Minibinder variants against human mitochondrial lipoyl synthase

The target is the radical SAM core domain of human mitochondrial lipoyl synthase.

Target sequence: EYATATATIMLMGDTCTRGCRFCSVKTARNPPPLDASEPYNTAKAIAEWGLDYVVLTSVDRDDMPDGGAEHIAKTVSYLKERNPKILVECLTPDFRGDLKAIEKVALSGLDVYAHNVETVPELQSKVRDPRANFDQSLRVLKHAKKVQPDVISKTSIMLGLGENDEQVYATMKALREADVDCLTLGQYMQPTRRHLKVEEYITPEKFKYWEKVGNELGFH

Starting minibinder sequence: MKIETENAIIEIDEETKKLVKVYNKNGKLFVDLERGISTVETSKELEELQDAILDAYDLVEKYGLDKDSYIKLVMIAQRLGYGHNPEFII

Predicted structure:
Amino acid sequence: EYATATATIMLMGDTCTRGCRFCSVKTARNPPPLDASEPYNTAKAIAEWGLDYVVLTSVDRDDMPDGGAEHIAKTVSYLKERNPKILVECLTPDFRGDLKAIEKVALSGLDVYAHNVETVPELQSKVRDPRANFDQSLRVLKHAKKVQPDVISKTSIMLGLGENDEQVYATMKALREADVDCLTLGQYMQPTRRHLKVEEYITPEKFKYWEKVGNELGFH
Amino acid sequence: MKIETENAIIEIDEETKKLVKVYNKNGKLFVDLERGISTVETSKELEELQDAILDAYDLVEKYGLDKDSYIKLVMIAQRLGYGHNPEFII
């Protein structure tokens, strides 16, 4: 295949309405308003750059009725209008479980619907903002796939936060039961001294083990 | 300006107050923030980078350095935790 250019583009500003204990993004209750021209300008810039694959990320915007779903969906639509062959991944917030917001993004024409569960169920309250939880995140991924069966569902988990192997395996099984297609496992890296400590550095051999387990469970 | 810390050698731009480069104690370049690249290859080097990041955080607080350059450093490190090369972040 030809060489591919990939970029990650953050939508909806740099200020999140949540304060997860692993995240370095700015937090505020009343972030600046959205730039209504951002979807058009982003799609134009990406087309001019000639990108083959783009990841659209976003902060949590709980201050908005739809959590920013329309903003994201418009961006995808403009991208696909300018380049129908471009691959688009959206790394989405949980939208507080709002099924209509999820549907809006899932039906936008995107190729990969991503939403991170971040950690095993047992560590959710320690790691994530109180408004986030594992079951809600699974419902997001499951609903996106239900609404748009052709979309690739994707999540990620940080390891080294104190989880054990049984918890990781059970989490991987739960993800497959929710029909999640892709899982990325990574090493948690502590952003500041005030954030959670790294409890364990996962060996390359352990990551290869989980890769094998994931393949056996059916992850891509 | 290069500053030697307990776990790293950290280059800053004195005029902009930005973090520019992070090296391990042996002088191997781990992260070039201007180019957004890294050369961290092993899990031991990833541990060294973690210690270097925390030293860089201390410098940011002590000298009032640019927080956005520090956030960029953290983002690169977090992507390395997933085994991916750094990508541009806008």

Nothing here is measured in a lab: all structures and outcomes are computed predictions.

Step 1 changes binder glutamine 50 to isoleucine and aspartate 55 to tyrosine, both in the first helix. The variant ranks far lower than the start. Originally, Gln50 lies against target Met189, Gln190 and Tyr201 and hydrogen bonds to the Gln190 backbone, while Asp55 forms a salt bridge with target Arg193. Isoleucine's side chain cannot make that bond and tyrosine lacks the charge. Either loss could matter, but the new complex is too uncertain to inspect. The start remains the current lead.

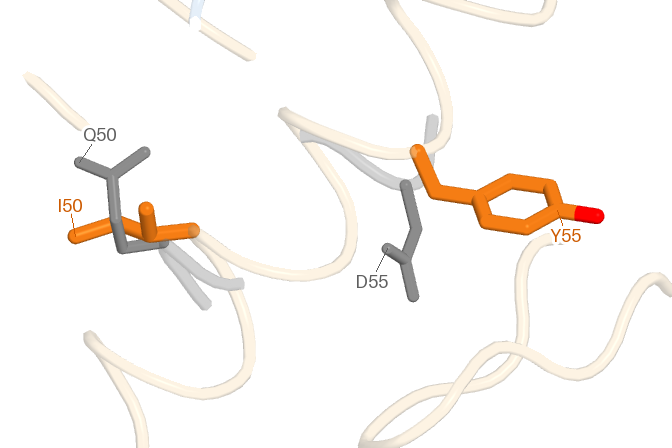
Binder glutamine 50 to isoleucine and aspartate 55 to tyrosine, with old side chains in gray overlaid on the new pose in orange; target residues, blue in close-ups, are too distant to appear. Only one of the repeated predictions is pictured each time, with dashes for its possible hydrogen bonds; the text counts only contacts that most of the models share.

Step 2 changes glutamate 47 to leucine in the binder's first helix, and the calculation disfavors it. Glu47 rests against target Tyr201, whereas the leucine variant has no reliable placement. Since this substitution stands alone, it suggests that a branched hydrocarbon is a poor replacement for the flexible, charged side chain beside that ring.

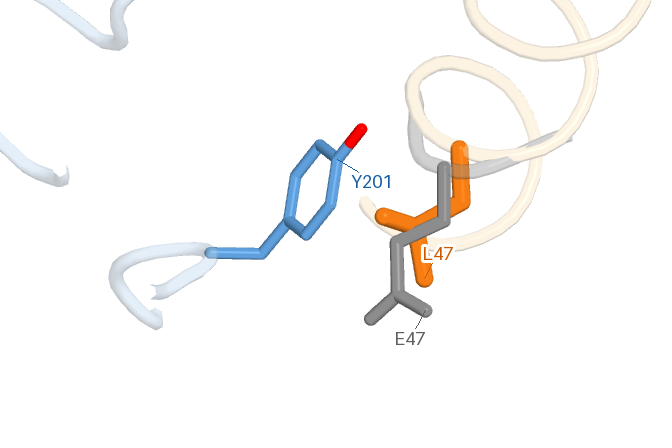
Binder glutamate 47 to leucine, with target Tyr201.

Step 3 combines aspartate 68 to tryptophan in the binder's second helix with tyrosine 82 to valine in the loop that forms its tail. The pair is predicted to bind more weakly. Asp68 only grazes target Lys26, but Tyr82 covers target Ser156, Thr184, Leu185 and Gly186. Valine may be too short to span that patch, although an uncertain pose and the accompanying tryptophan leave the cause open.

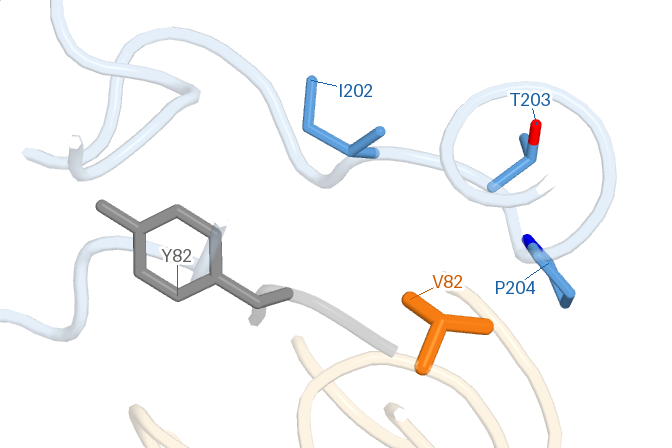
Overlay of binder tyrosine 82 to valine, with target Ile202, Thr203 and Pro204.

Step 4 changes binder glutamine 50 to histidine, alanine 77 to valine and isoleucine 90 to phenylalanine. The modelled interface deteriorates sharply. In the current lead, Ala77 on the second helix just reaches target Met189, and the terminal Ile90 sits against target Ile9 and Trp49. Histidine may not reproduce glutamine's hydrogen bond to the target backbone, and the other substitutions add bulk, but no dependable structure distinguishes these explanations.

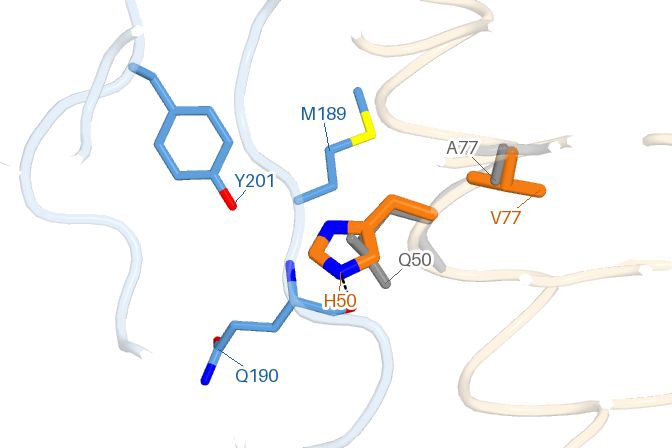
Overlay of binder glutamine 50 to histidine and alanine 77 to valine, with target Met189, Gln190 and Tyr201.

Step 5 changes binder glutamine 50 to tyrosine, glycine 81 to histidine and isoleucine 90 to phenylalanine. This set is strongly disfavored by the calculation. It replaces the Gln50 amide with a large ring, enlarges the last residue and adds a side chain at Gly81, whose backbone hydrogen bonds to that of target Gln187. The variant cannot be placed with confidence. Loss of Gln50 is a recurring suspect, though it has not been tested alone.

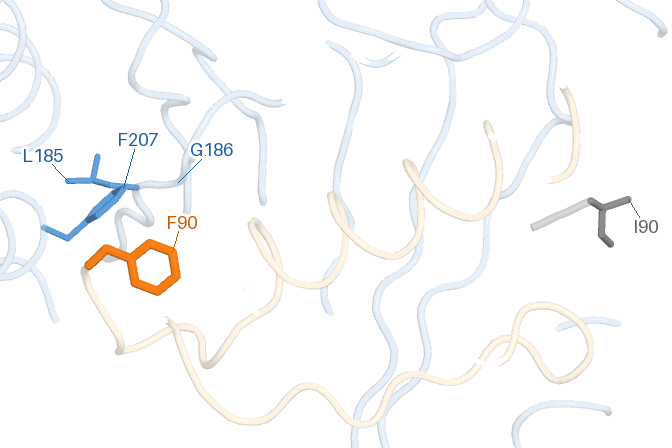
Overlay of binder isoleucine 90 to phenylalanine, with target Leu185, Gly186 and Phe207.

Step 6 changes glycine 81 to leucine and glutamate 87 to threonine in the binder's tail. The ranking is essentially unchanged. Leu81 trades the backbone hydrogen bond for packing against target Gln187, Pro204 and Phe207, and residue 87 moves from the fringe of target Thr6 and Thr8 onto Thr57 and Leu91. As the binder shifts, its helices gain contact with target Tyr201 and Met189 but lose a salt bridge to Arg194 and packing against Pro191. Gains and losses appear to cancel, and neither substitution is kept.

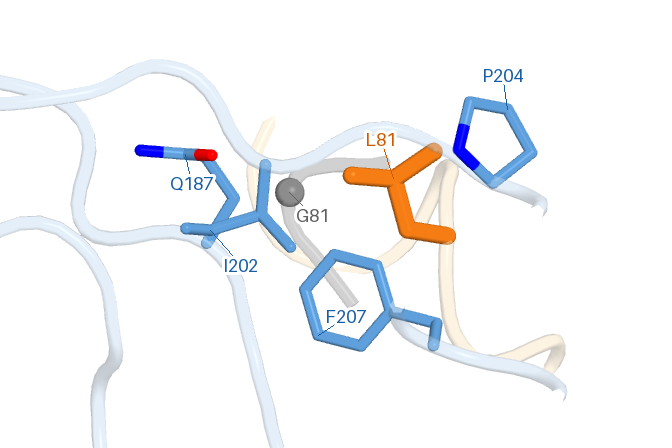
Overlay of binder glycine 81 to leucine, with target Gln187, Ile202, Pro204 and Phe207.

Step 7 pairs binder aspartate 58 to tryptophan with tyrosine 82 to leucine. Predicted binding is much weaker. Asp58, on the first helix, forms a salt bridge with target Arg193 that neutral tryptophan cannot maintain, and leucine removes the ring lying over target Thr184 to Gly186. The lost charge pairing is a plausible contributor, but the new pose is too doubtful to confirm it.

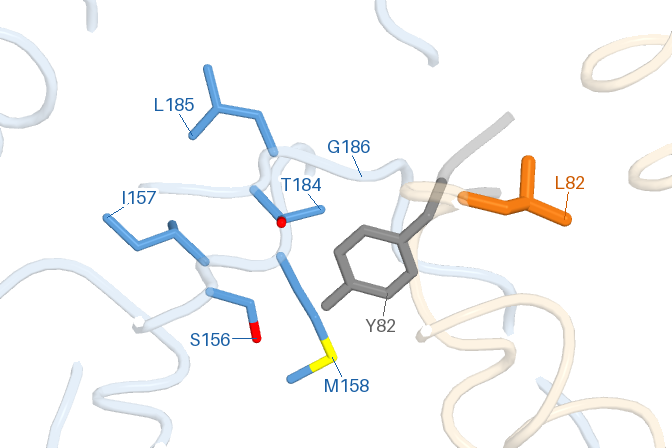
Binder tyrosine 82 to leucine, with target Ser156 to Met158 and Thr184 to Gly186.

Step 8 changes tyrosine 82 to proline and isoleucine 89 to leucine in the binder's tail. The variant ranks far higher and becomes the current lead. The binder adopts a different pose, in which Pro82 leaves the tyrosine's patch and only brushes target Thr8 and Val55. Leu89 settles against target Thr8, which isoleucine scarcely reached. These modest contacts do not explain so large a gain. Proline may restrict the tail in a way that lets the helices sit better, but its effect cannot be separated from that of Leu89.

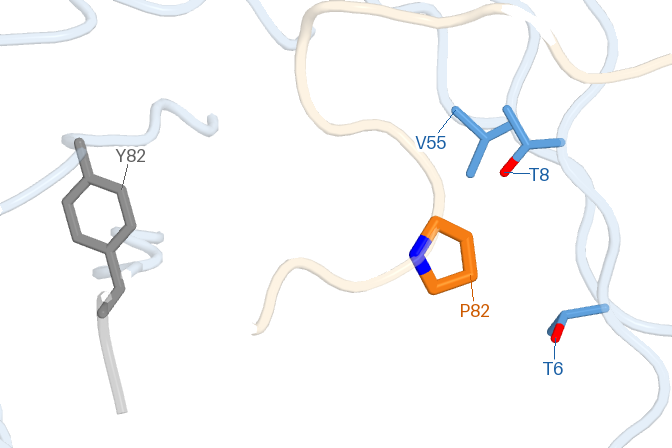
Overlay of binder tyrosine 82 to proline, with target Thr6, Thr8 and Val55.

Step 9 changes serine 43 to valine and tyrosine 57 to tryptophan in the binder's first helix, and glutamate 87 to glutamine in its tail. The modelled interface improves, and all three carry forward. Val43 keeps serine's contacts with target Tyr201 and Thr203, and Trp57 keeps tyrosine's with target Thr192, each offering more nonpolar surface. With a shift in pose, residue 87 goes from skimming target Asn116 to lying against Phe22 and making a backbone hydrogen bond with Cys23. Fuller packing along the helix may help, though no single substitution can take the credit.

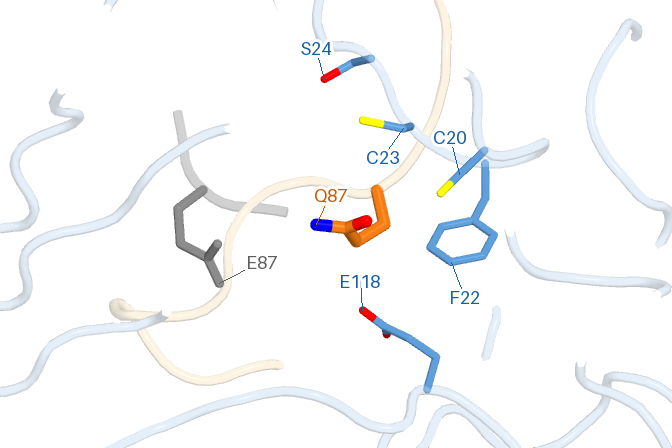
Overlay of binder glutamate 87 to glutamine, with target Cys20, Phe22, Cys23, Ser24 and Glu118.

Step 10 changes isoleucine 90 to glutamine at the binder's C terminus. It is predicted to bind slightly more tightly and joins the current lead. Ile90 has only glancing contact with target Ser24 and Thr192, and after the pose adjusts, Gln90 has no lasting partner. A polar residue may suit an exposed chain end, but no new contact there accounts for the small gain.

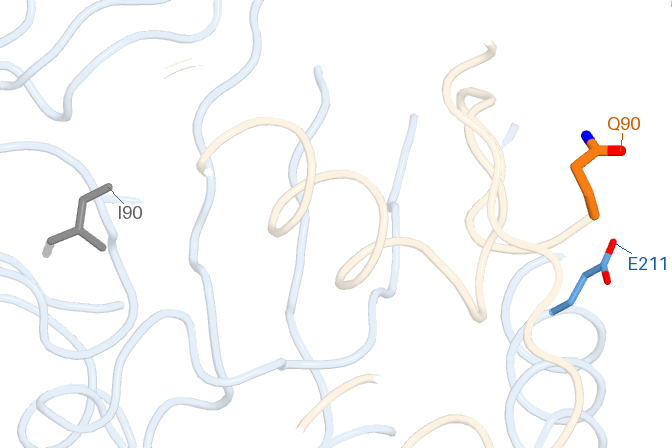
Overlay of binder isoleucine 90 to glutamine, with target Glu211.

Step 11 changes binder proline 82 to leucine, phenylalanine 88 to histidine and leucine 89 to valine. The result ranks lower. None of these tail positions holds onto the target in the current lead. In the shifted variant, Leu82 meets target Thr6, His88 meets target Cys23 and Val25, and Val89 meets target Ser58, Val59 and Leu91. Binder Leu80 and His84 also gain contacts, while Leu46 on the first helix loses target Met189. The added tail contacts may not compensate for that loss or for removing the rigid proline.

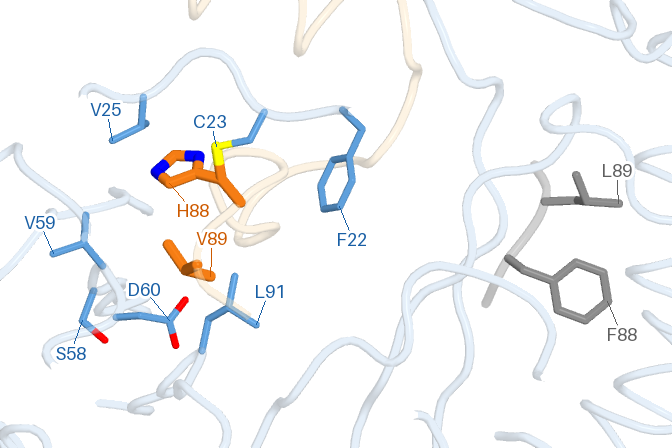
Overlay of binder phenylalanine 88 to histidine and leucine 89 to valine, with target residues including Cys23, Val25, Ser58, Val59 and Leu91.

Step 12 changes binder phenylalanine 88 to valine, and the calculation shows no clear preference. Unlike phenylalanine, Val88 rests on target Thr8, and the shifted pose lets binder His84 hydrogen bond to target Lys154. However, binder Leu46 loses target Met189, and binder Asp68 approaches the like charge of target Asp14. These effects may offset one another, and Phe88 stays.

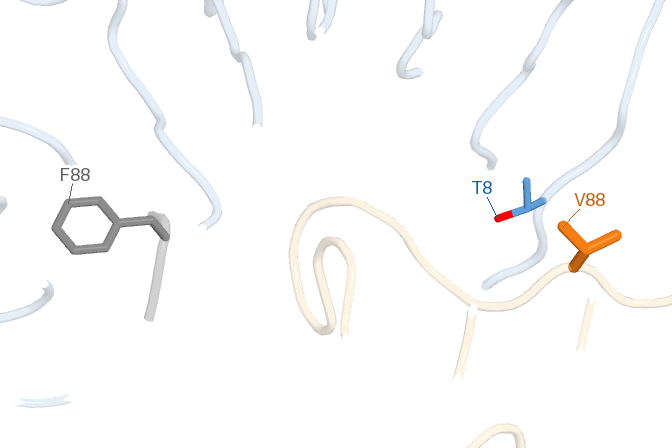
Overlay of binder phenylalanine 88 to valine, with target Thr8.

Step 13 changes binder valine 43 to methionine, leucine 54 to glutamate and proline 86 to tryptophan. A large drop in rank follows. On the first helix, Val43 fits against target Tyr201 and Thr203 and Leu54 against target Thr192 and Arg193, while Pro86 in the tail has no persistent contact. Glutamate could in principle pair with the arginine, but it sacrifices nonpolar packing, and methionine may be too long for its site. Without a trustworthy pose, both ideas remain conjecture.

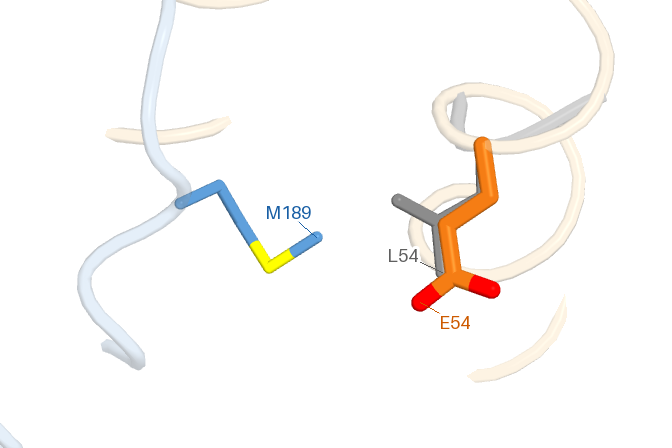
Overlay of binder leucine 54 to glutamate, with target Met189.

Step 14 changes leucine 89 to lysine in the binder's tail. Predicted binding stays about the same. Where Leu89 has no stable partner, Lys89 lies along target Ser125, Lys126 and Pro130 and hydrogen bonds to the backbones of Ser125 and Val127. The pose moves, and binder Asp68, Tyr70 and His84 gain contacts too. The contacts do not explain why this brings no benefit, and the current lead keeps Leu89.

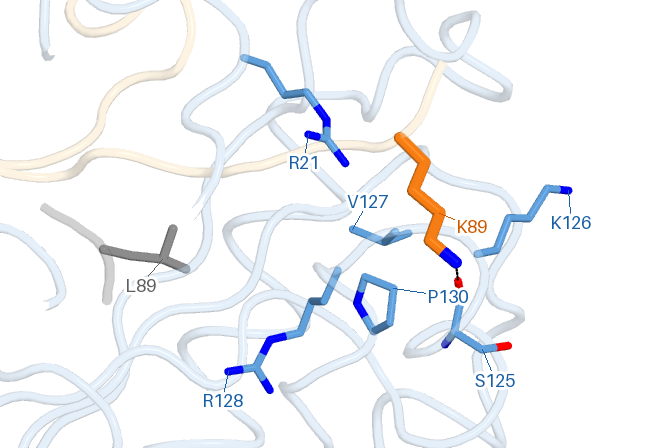
Overlay of binder leucine 89 to lysine, with target Arg21, Ser125 to Arg128 and Pro130.

Step 15 changes binder alanine 77 to tryptophan and phenylalanine 88 to leucine. The calculation heavily disfavors the pair. Ala77, on the second helix, sits just within reach of target Gln187 and Met189, while Phe88 has no regular contact. Because position 88 tolerates valine, crowding by tryptophan seems the likelier cause, although the variant's placement is too uncertain to show it.

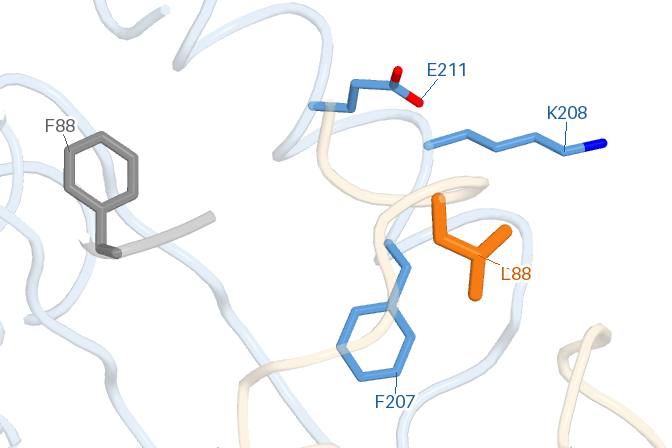
Overlay of binder phenylalanine 88 to leucine, with target Phe207, Lys208 and Glu211.

The best design overall comes from step 10. It carries Val43, Trp57, Pro82, Gln87, Leu89 and Gln90, ranks far higher than the start and has a confidently predicted interface.

Final sequence: MKIETENAIIEIDEETKKLVKVYNKNGKLFVDLERGISTVETVKELEELQDAILDAWDLVEKYGLDKDSYIKLVMIAQRLGPGHNPQFLQ

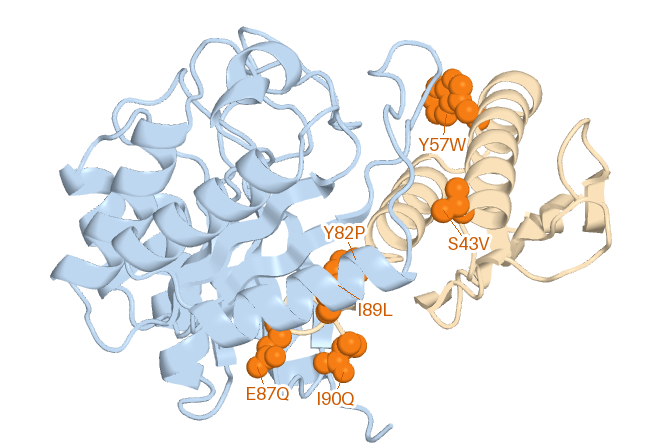
The whole final complex, with the target in pale blue, the binder in pale orange and side chains that differ from the start as orange spheres.

The predictions favor a binder whose helices cover target Gln187 to Arg193, along with Tyr201 and Thr203. On the first helix, nonpolar Leu46, Leu49 and Ile53 gather around target Met189, and the Gln50 amide hydrogen bonds to the backbone of target Gln190. Compact Val43 and polar Glu47 meet target Tyr201, hydrophobic Leu54 and aromatic Trp57 cover target Thr192, and acidic Asp58 pairs with target Arg193. On the second helix, Tyr70 hydrogen bonds to the backbone of target Pro191, Val74 packs against that proline, and Gln78 bonds to the target backbone at Gln187 and Met189.

The calculation argues against leucine at binder position 47. With less certainty, because those substitutions come in groups, it also argues against replacing Gln50 or Asp58, putting a charge at 54, or enlarging Val43 or Ala77. The favored tail has proline at 82 and a polar last residue but no steady hold on the target, and adding contacts there does not by itself raise the rank. The predictions favor preserving the helical packing and the hydrogen bonds to the target backbone.